Side chains at the interface of a minibinder and chorismate--pyruvate lyase

The starting design is a helical minibinder of 64 residues, modelled against chorismate--pyruvate lyase from Moraxella.

Target sequence: MPMDEILDHLPPKLADFVFTQGSLTARLEAHSKKPLKVEIIYQGYQPLTFAQKSQLGLPPNRPQMAWVRSVKLYGDTDAWVLAKSIFPLSSLTGSLARLKALGATPIGYVLFKKRQQLPLKRHFYRYDGQIGRQTVYDINGRKILIDELFLAAFQASLDQ

Starting design: MTADEILNTFQYILVTLYDANKNNETIPKKTLSSWLAFVNEYAEHFPPDLIAIVKQLIAKLSKR

Folding the sequences together gives this model.
Amino acid sequence: MPMDEILDHLPPKLADFVFTQGSLTARLEAHSKKPLKVEIIYQGYQPLTFAQKSQLGLPPNRPQMAWVRSVKLYGDTDAWVLAKSIFPLSSLTGSLARLKALGATPIGYVLFKKRQQLPLKRHFYRYDGQIGRQTVYDINGRKILIDELFLAAFQASLDQ
Amino acid sequence: MTADEILNTFQYILVTLYDANKNNETIPKKTLSSWLAFVNEYAEHFPPDLIAIVKQLIAKLSKR
Repeated sequence: MPMDEILDHLPPKLADFVFTQGSLTARLEAHSKKPLKVEIIYQGYQPLTFAQKSQLGLPPNRPQMAWVRSVKLYGDTDAWVLAKSIFPLSSLTGSLARLKALGATPIGYVLFKKRQQLPLKRHFYRYDGQIGRQTVYDINGRKILIDELFLAAFQASLDQ
Repeated sequence: MTADEILNTFQYILVTLYDANKNNETIPKKTLSSWLAFVNEYAEHFPPDLIAIVKQLIAKLSKR
């Protein structure tokens, strides 16, 4: 799907969040006026898909394992964002190894705590009419992939 | 072995075990024994929870 079709008819208020650099968590909390509630859907080791390896600049023809964390973020009674964090095993060294122990902490609190992390690259997509973004960060040579799907309830909260 | 070679070999073993377990496939017992030896030798290079998972998969597939 071409980029202009993916971003077509993106409401300005939603676009403001979708194109945010830095901490999406902080922006969402400013909108909700309270800390986000985190629901862990899944945490565990999974093989990387071909697409994930390609996005992360890993050899797609080699087996790669990752720690994967999938959460729903709530600023209200309904979920606003479905967030998936993908940590290749090669990236889980040094300071980043602590990212496995996030618990109910949004990754943005840890990822952006000490400095702004600029995206290495970002891709946008549509899923079931909802806009999503996949972002690769390079943290001292260690790449991670963050996938954030903005749910319909979030757009509804912006229309209020 | 270099750090990169250890990591690549470990990931090959782990993904192969994961896929075989998921798909109800078998792996020769001699191969599983060889992989267990590798895992034991390089256990300190990886998180303890991941080492435990690999050993559990090897043990499970060894019983088939």

The binder's first helix lays Q11, L14, V15 and Y18 across target strand residues P47 and M65 and loop residues P63 and Q64, with Q11 supplying hydrogen bonds. Binder L7, F10, F46 and L50 gather around target L89, a helix residue. From the third helix, D49, L50 and I53 meet target Y45, and D49 also forms a salt bridge with target K100. All structures and effects described here come from computation, not from experiment.

Trial 1. The substitutions are F10M+V15I, and the prediction is weakened binding relative to the starting design. Before the change, these first-helix residues rest on the target, F10 against L89 and V15 against P47 and P63. The variant cannot be placed reliably. Both replacements are hydrophobic, so shape may matter at one or both positions. The starting design stays.

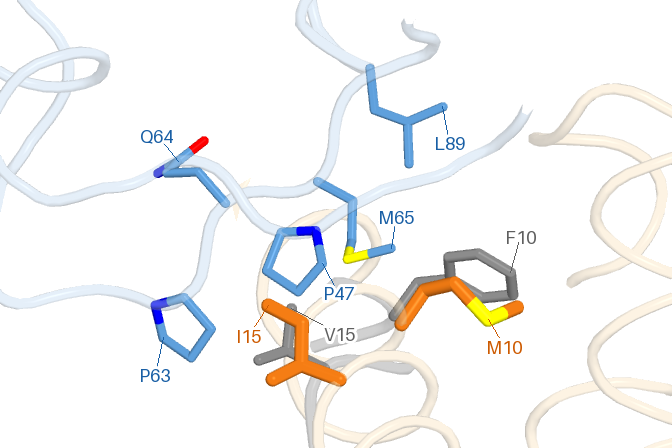
V15I and F10M near target P47, P63 and L89, with old side chains gray, new ones orange and target residues blue. In every panel, a dashed line is a polar contact in that particular model; the text follows the consensus of the predictions, so the two can differ.

Trial 2. Engineered into the starting design, L7I+F46I is predicted to loosen binding. Binder L7 touches target L89 and S90, and F46, in a binder loop, also touches L89. Neither isoleucine keeps a steady contact, although binder V15 gains one with target M65. Lost packing around L89 is the likely cost, and the pair is dropped.

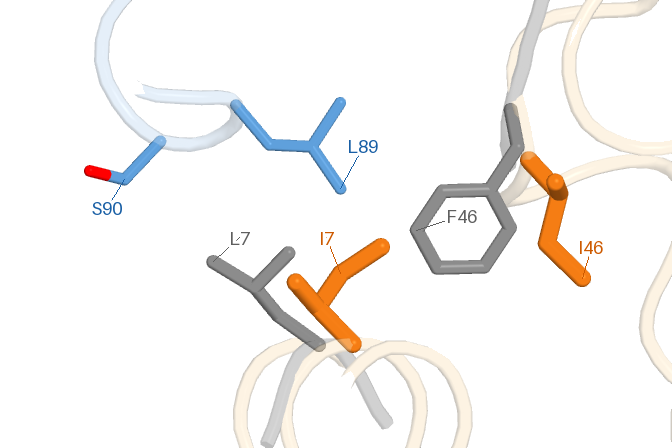
L7I and F46I beside target L89 and S90.

Trial 3. With L14V+L50F, modelled binding is probably looser than in the starting design. Position 14 still meets target M65, position 50 still meets target Y45 and L89, and binder V15 adds a contact with M65. These contacts do not explain the loss. Neither substitution is kept.

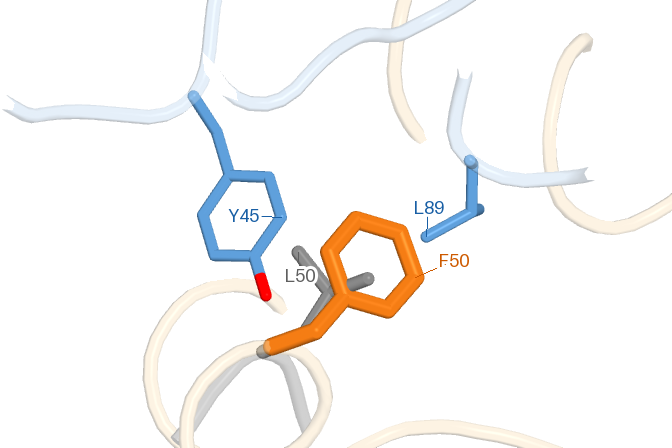
L50F with target Y45 and L89.

Trial 4. On trying Q11N+Y18F, predicted binding rises. Asparagine, one carbon shorter than glutamine, keeps the hydrogen bonds to target Q64 and the M65 backbone while giving up contact with L89. Without its hydroxyl, the ring at position 18 shifts from target P47 to Y45 and M65, plausible partners for a nonpolar aromatic. Binder Y12 also settles against target P63. The two effects cannot be separated, and the pair becomes part of the best design so far.

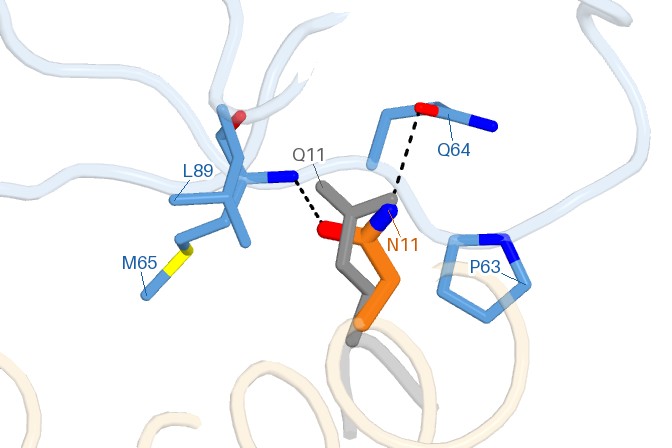
Q11N among target P63, Q64, M65 and L89.

Trial 5. In the L7Y+N11G variant, the computed bond with the target is far weaker than in the best design so far. Binder L7 touches target S90 and N11 hydrogen-bonds to target Q64 and M65, but the variant has no dependable placement. Glycine removes the bonding amide and tends to destabilize helices, which may contribute, as may the larger tyrosine. Both are discarded.

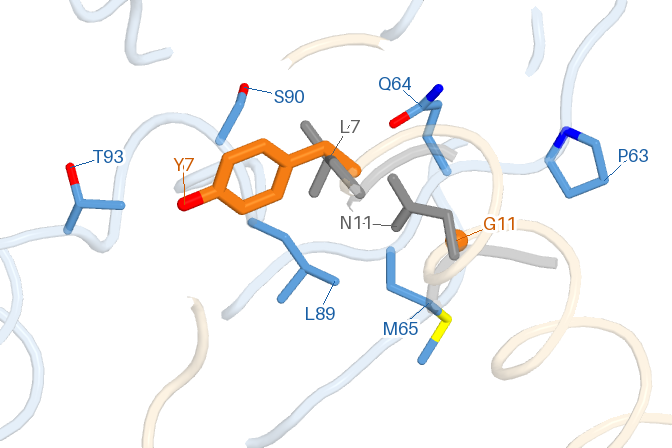
N11G and L7Y near target Q64, M65, L89 and S90.

Trial 6. For L7S+V15Y, the prediction is greatly weakened binding relative to the best design so far. The model settles on no trustworthy arrangement. Serine offers less surface than leucine beside target S90, and tyrosine may be too large for the place valine occupies against target P47 and P63. Neither goes forward.

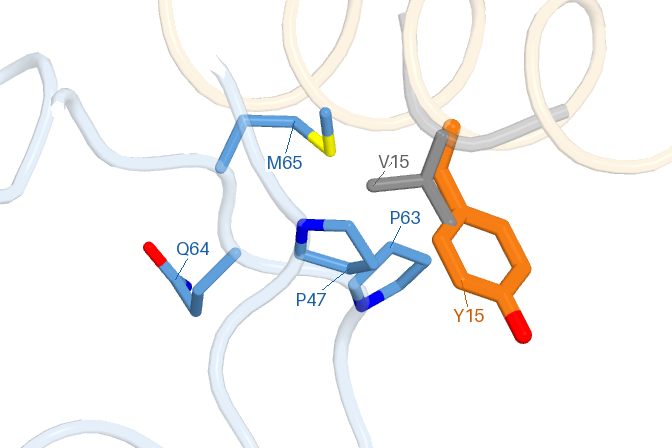
V15Y beside target P47, P63, Q64 and M65.

Trial 7. Built into the best design so far, V15T+D49T is expected to loosen binding sharply. No reliable complex emerges, so the old contacts must guide us. T15 puts a hydroxyl where valine has a methyl, next to target P47 and P63. T49 lacks the carboxylate that hydrogen-bonds to target Y45 and pairs with K100. Either change could be costly, and both are set aside.

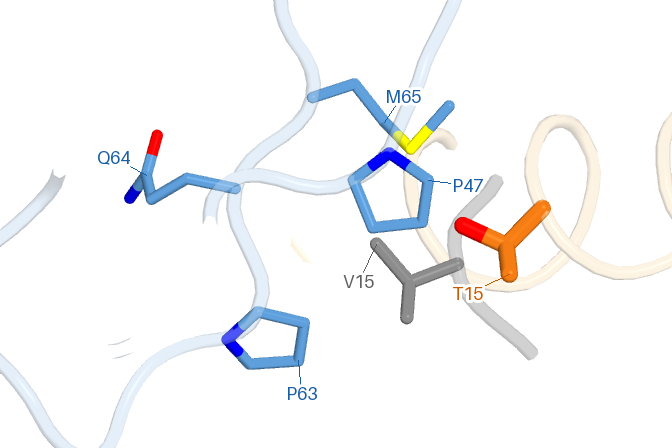
V15T with target P47, P63, Q64 and M65.

Trial 8. L7F+N11F is probably much looser than the best design so far, according to the model. The variant's position on the target is uncertain. A phenyl ring at position 11 cannot reproduce asparagine's hydrogen bonds to target Q64 and M65, though this trial cannot separate that loss from the added bulk at position 7, near target S90. The pair is rejected.

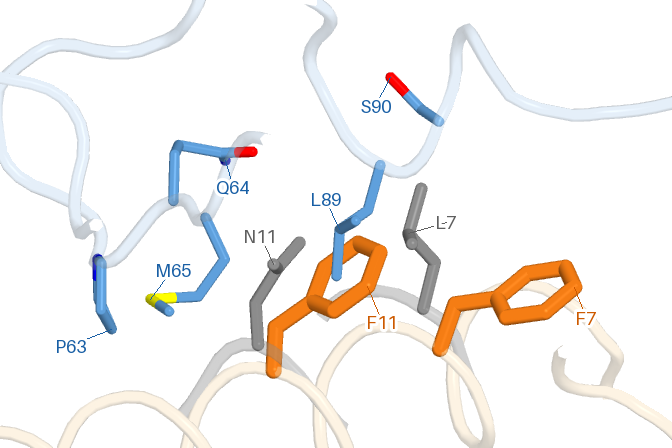
N11F and L7F near target Q64, M65, L89 and S90.

Trial 9. With V15W+F18I, predicted binding drops steeply. Binder V15 lies against target P47 and P63, and F18 against target Y45 and M65, whereas the variant finds no convincing fit. Tryptophan may crowd the prolines while isoleucine gives up a broad aromatic face. The design from trial 4 stands.

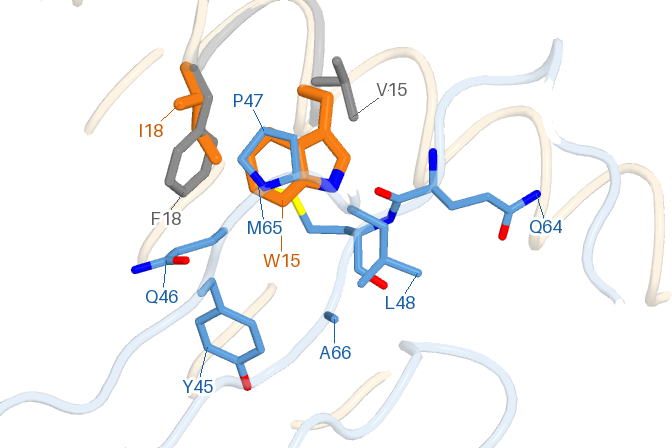
V15W and F18I, laid onto the earlier design's pose, near target Y45, P47, Q64 and M65.

Trial 10. In the Y12E+P47Y variant, the modelled bond is about as strong as in the best design so far. E12 keeps the contact with target P63 and adds a salt bridge to R62. The binder's own P47, in a loop, only grazes target Y45 and K100, while tyrosine there leans on target L92 and K100 and hydrogen-bonds to the L92 backbone. Binder V15 also reaches target Q64. The cost of stripping water from polar groups may offset these additions, and the pair is not retained.

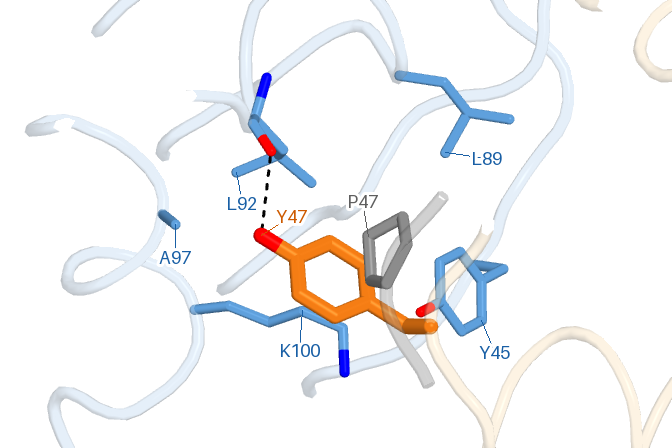
Binder P47Y among target Y45, L89, L92 and K100.

Trial 11. The substitutions are N8E+T16V+V54A, and the prediction is improved binding relative to the best design so far. On the first helix, N8 only brushes target R62, whereas the longer, negatively charged glutamate forms a salt bridge with it. Binder V15 gains target M65, and N11 loses its hydrogen bond to target Q64. Binder positions 16 and 54 make no lasting target contact before or after, so the salt bridge is the most visible explanation, though it is not tested alone. All three carry forward.

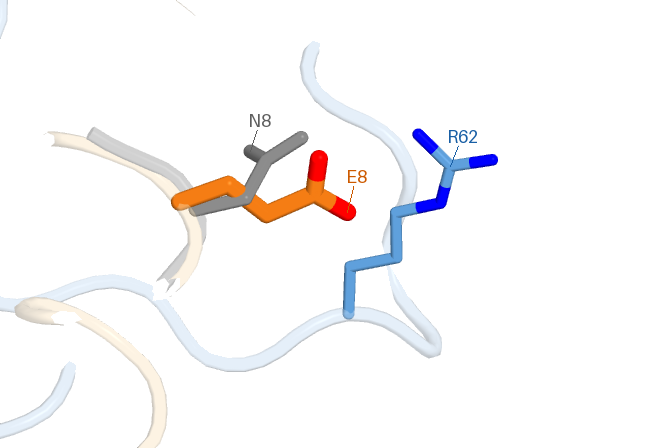
N8E beside target R62.

Trial 12. Introduced into the best design so far, N11S+L14A+S33A is predicted to roughly preserve binding. Serine scarcely reaches the target and loses the hydrogen bond to the M65 backbone. A14 still touches target M65, and position 33, on the second helix, stays out of the interface. Binder F10 and P47 gain contact with target L89, perhaps compensating. The hydrogen bond therefore seems dispensable in this setting, but the variant is not adopted.

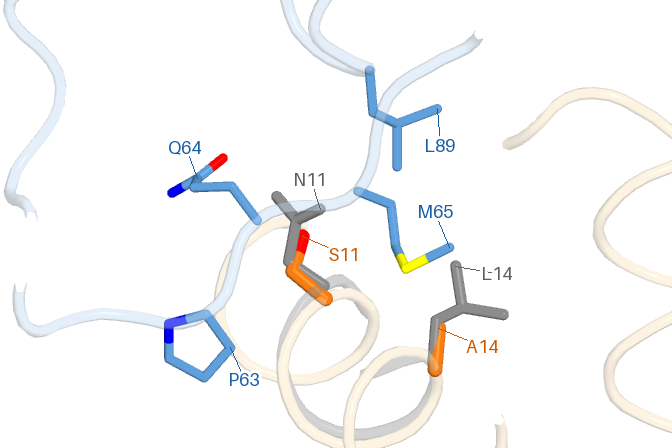
N11S and L14A near target P63, Q64, M65 and L89.

Trial 13. E8W+Y12M is modelled as probably looser than the best design so far. Tryptophan lies against target R62 but cannot form glutamate's salt bridge, while methionine keeps tyrosine's contact with target P63. The lost charge pair is the likelier cause, and binder E8 and Y12 remain.

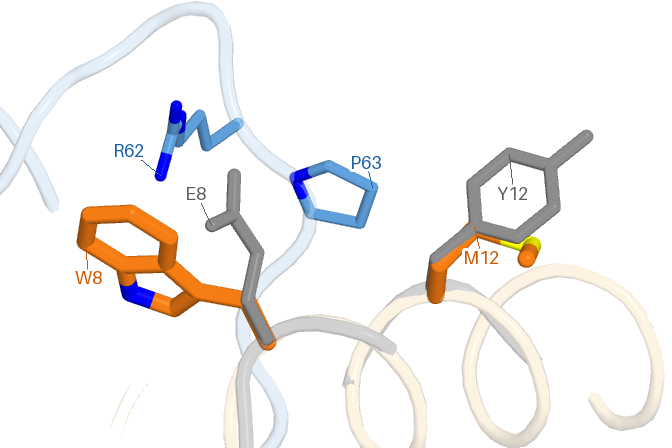
E8W and Y12M with target R62 and P63.

Trial 14. On trying L14V+I53T, computed binding holds about steady. Valine maintains the contact with target M65, while threonine on the third helix loses isoleucine's contact with target Y45. Binder F10 and P47 again pick up target L89, which may balance the loss. The best design so far is unchanged.

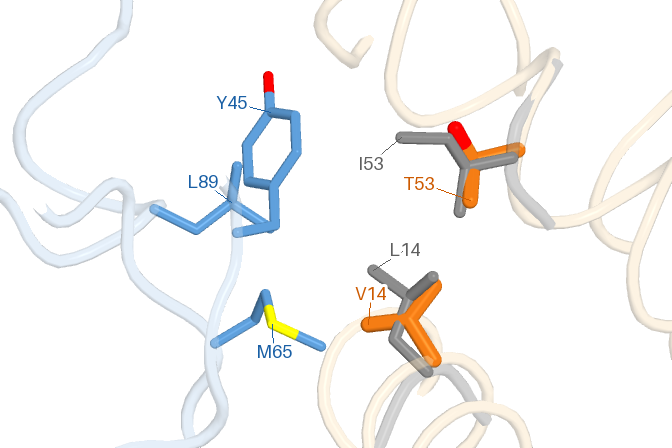
L14V and I53T near target Y45, M65 and L89.

Trial 15. In the L7F+L14A variant, the predicted bond is stronger than in the best design so far. Leucine at position 7 touches target L89 and S90, and the larger ring extends to Q64 as well. A14 retains target M65, and binder F10 and P47 gain target L89. Since L14A and those same gains accompany a neutral result in trial 12, F7 plausibly contributes, although no variant isolates it. This also casts suspicion on N11F in trial 8. Both substitutions are kept.

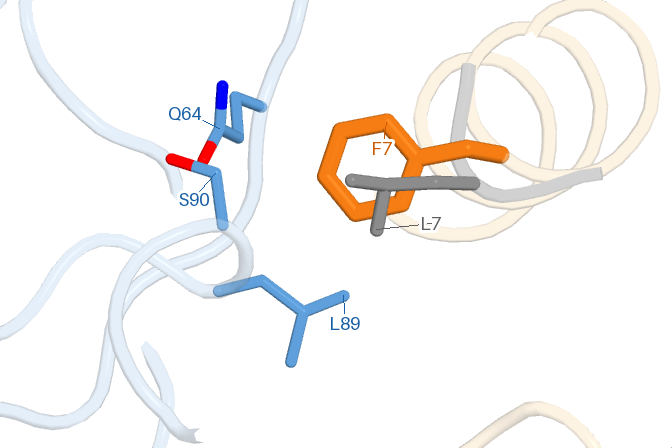
L7F with target Q64, L89 and S90.

Trial 16. For F7M+V15M+D19V, the prediction is weakened binding relative to the best design so far. M7 holds target L89 but loses Q64 and S90, and M15 holds target P47 and P63 but loses Q64 and M65. Target P47 also loses its contact with binder F18 and its faint one with position 19. Flexible methionines apparently fit this surface less well than the ring and compact branch they replace. The variant is dropped.

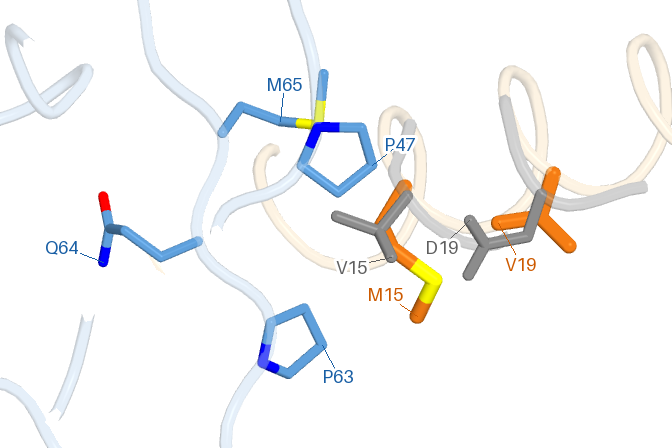
V15M and D19V near target P47, P63, Q64 and M65.

The best design overall comes from trial 15 and carries L7F+N8E+Q11N+L14A+T16V+Y18F+V54A. It is predicted to bind far better than the starting design, and its interface is modelled with confidence.

Final design: MTADEIFETFNYIAVVLFDANKNNETIPKKTLSSWLAFVNEYAEHFPPDLIAIAKQLIAKLSKR

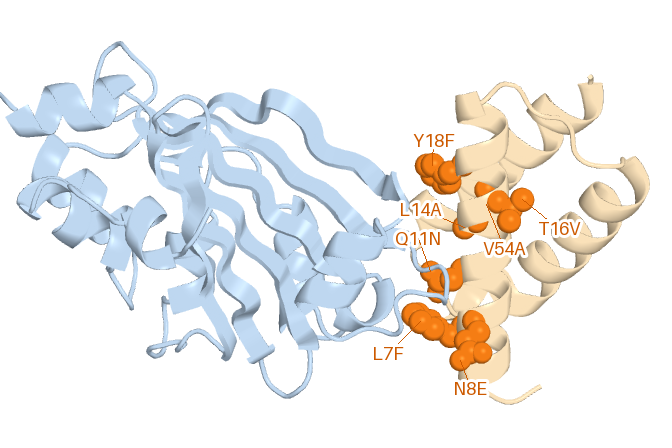
The whole final complex, with the target pale blue, the binder pale orange and side chains that differ from the start as orange spheres.

What does this target want from a binder? The predictions favor a mostly hydrophobic face, carried largely by the first helix. Phenylalanines at binder positions 7, 10 and 46, helped by P47 and L50, surround target L89. A compact valine at 15 fits against target P47, P63, Q64 and M65, and phenylalanine at 18 spans target Y45, P47 and M65. The favored design adds acidic side chains opposite the target's basic ones, binder E8 at R62 and binder D49 at K100, with D49 also hydrogen-bonding to target Y45. A small polar residue suits position 11, where asparagine reaches the target's M65 backbone. Position 14 can be as small as alanine, and binder positions 12, 47 and 53 appear to tolerate some change.

The predictions disfavor every tested variant that replaces V15, puts glycine or phenylalanine at 11, or removes the acid at 8 or 49. They also disfavor those with isoleucines at 7 and 46 or phenylalanine at 50. Because these substitutions are all made in combination, each warning about a single position remains an inference.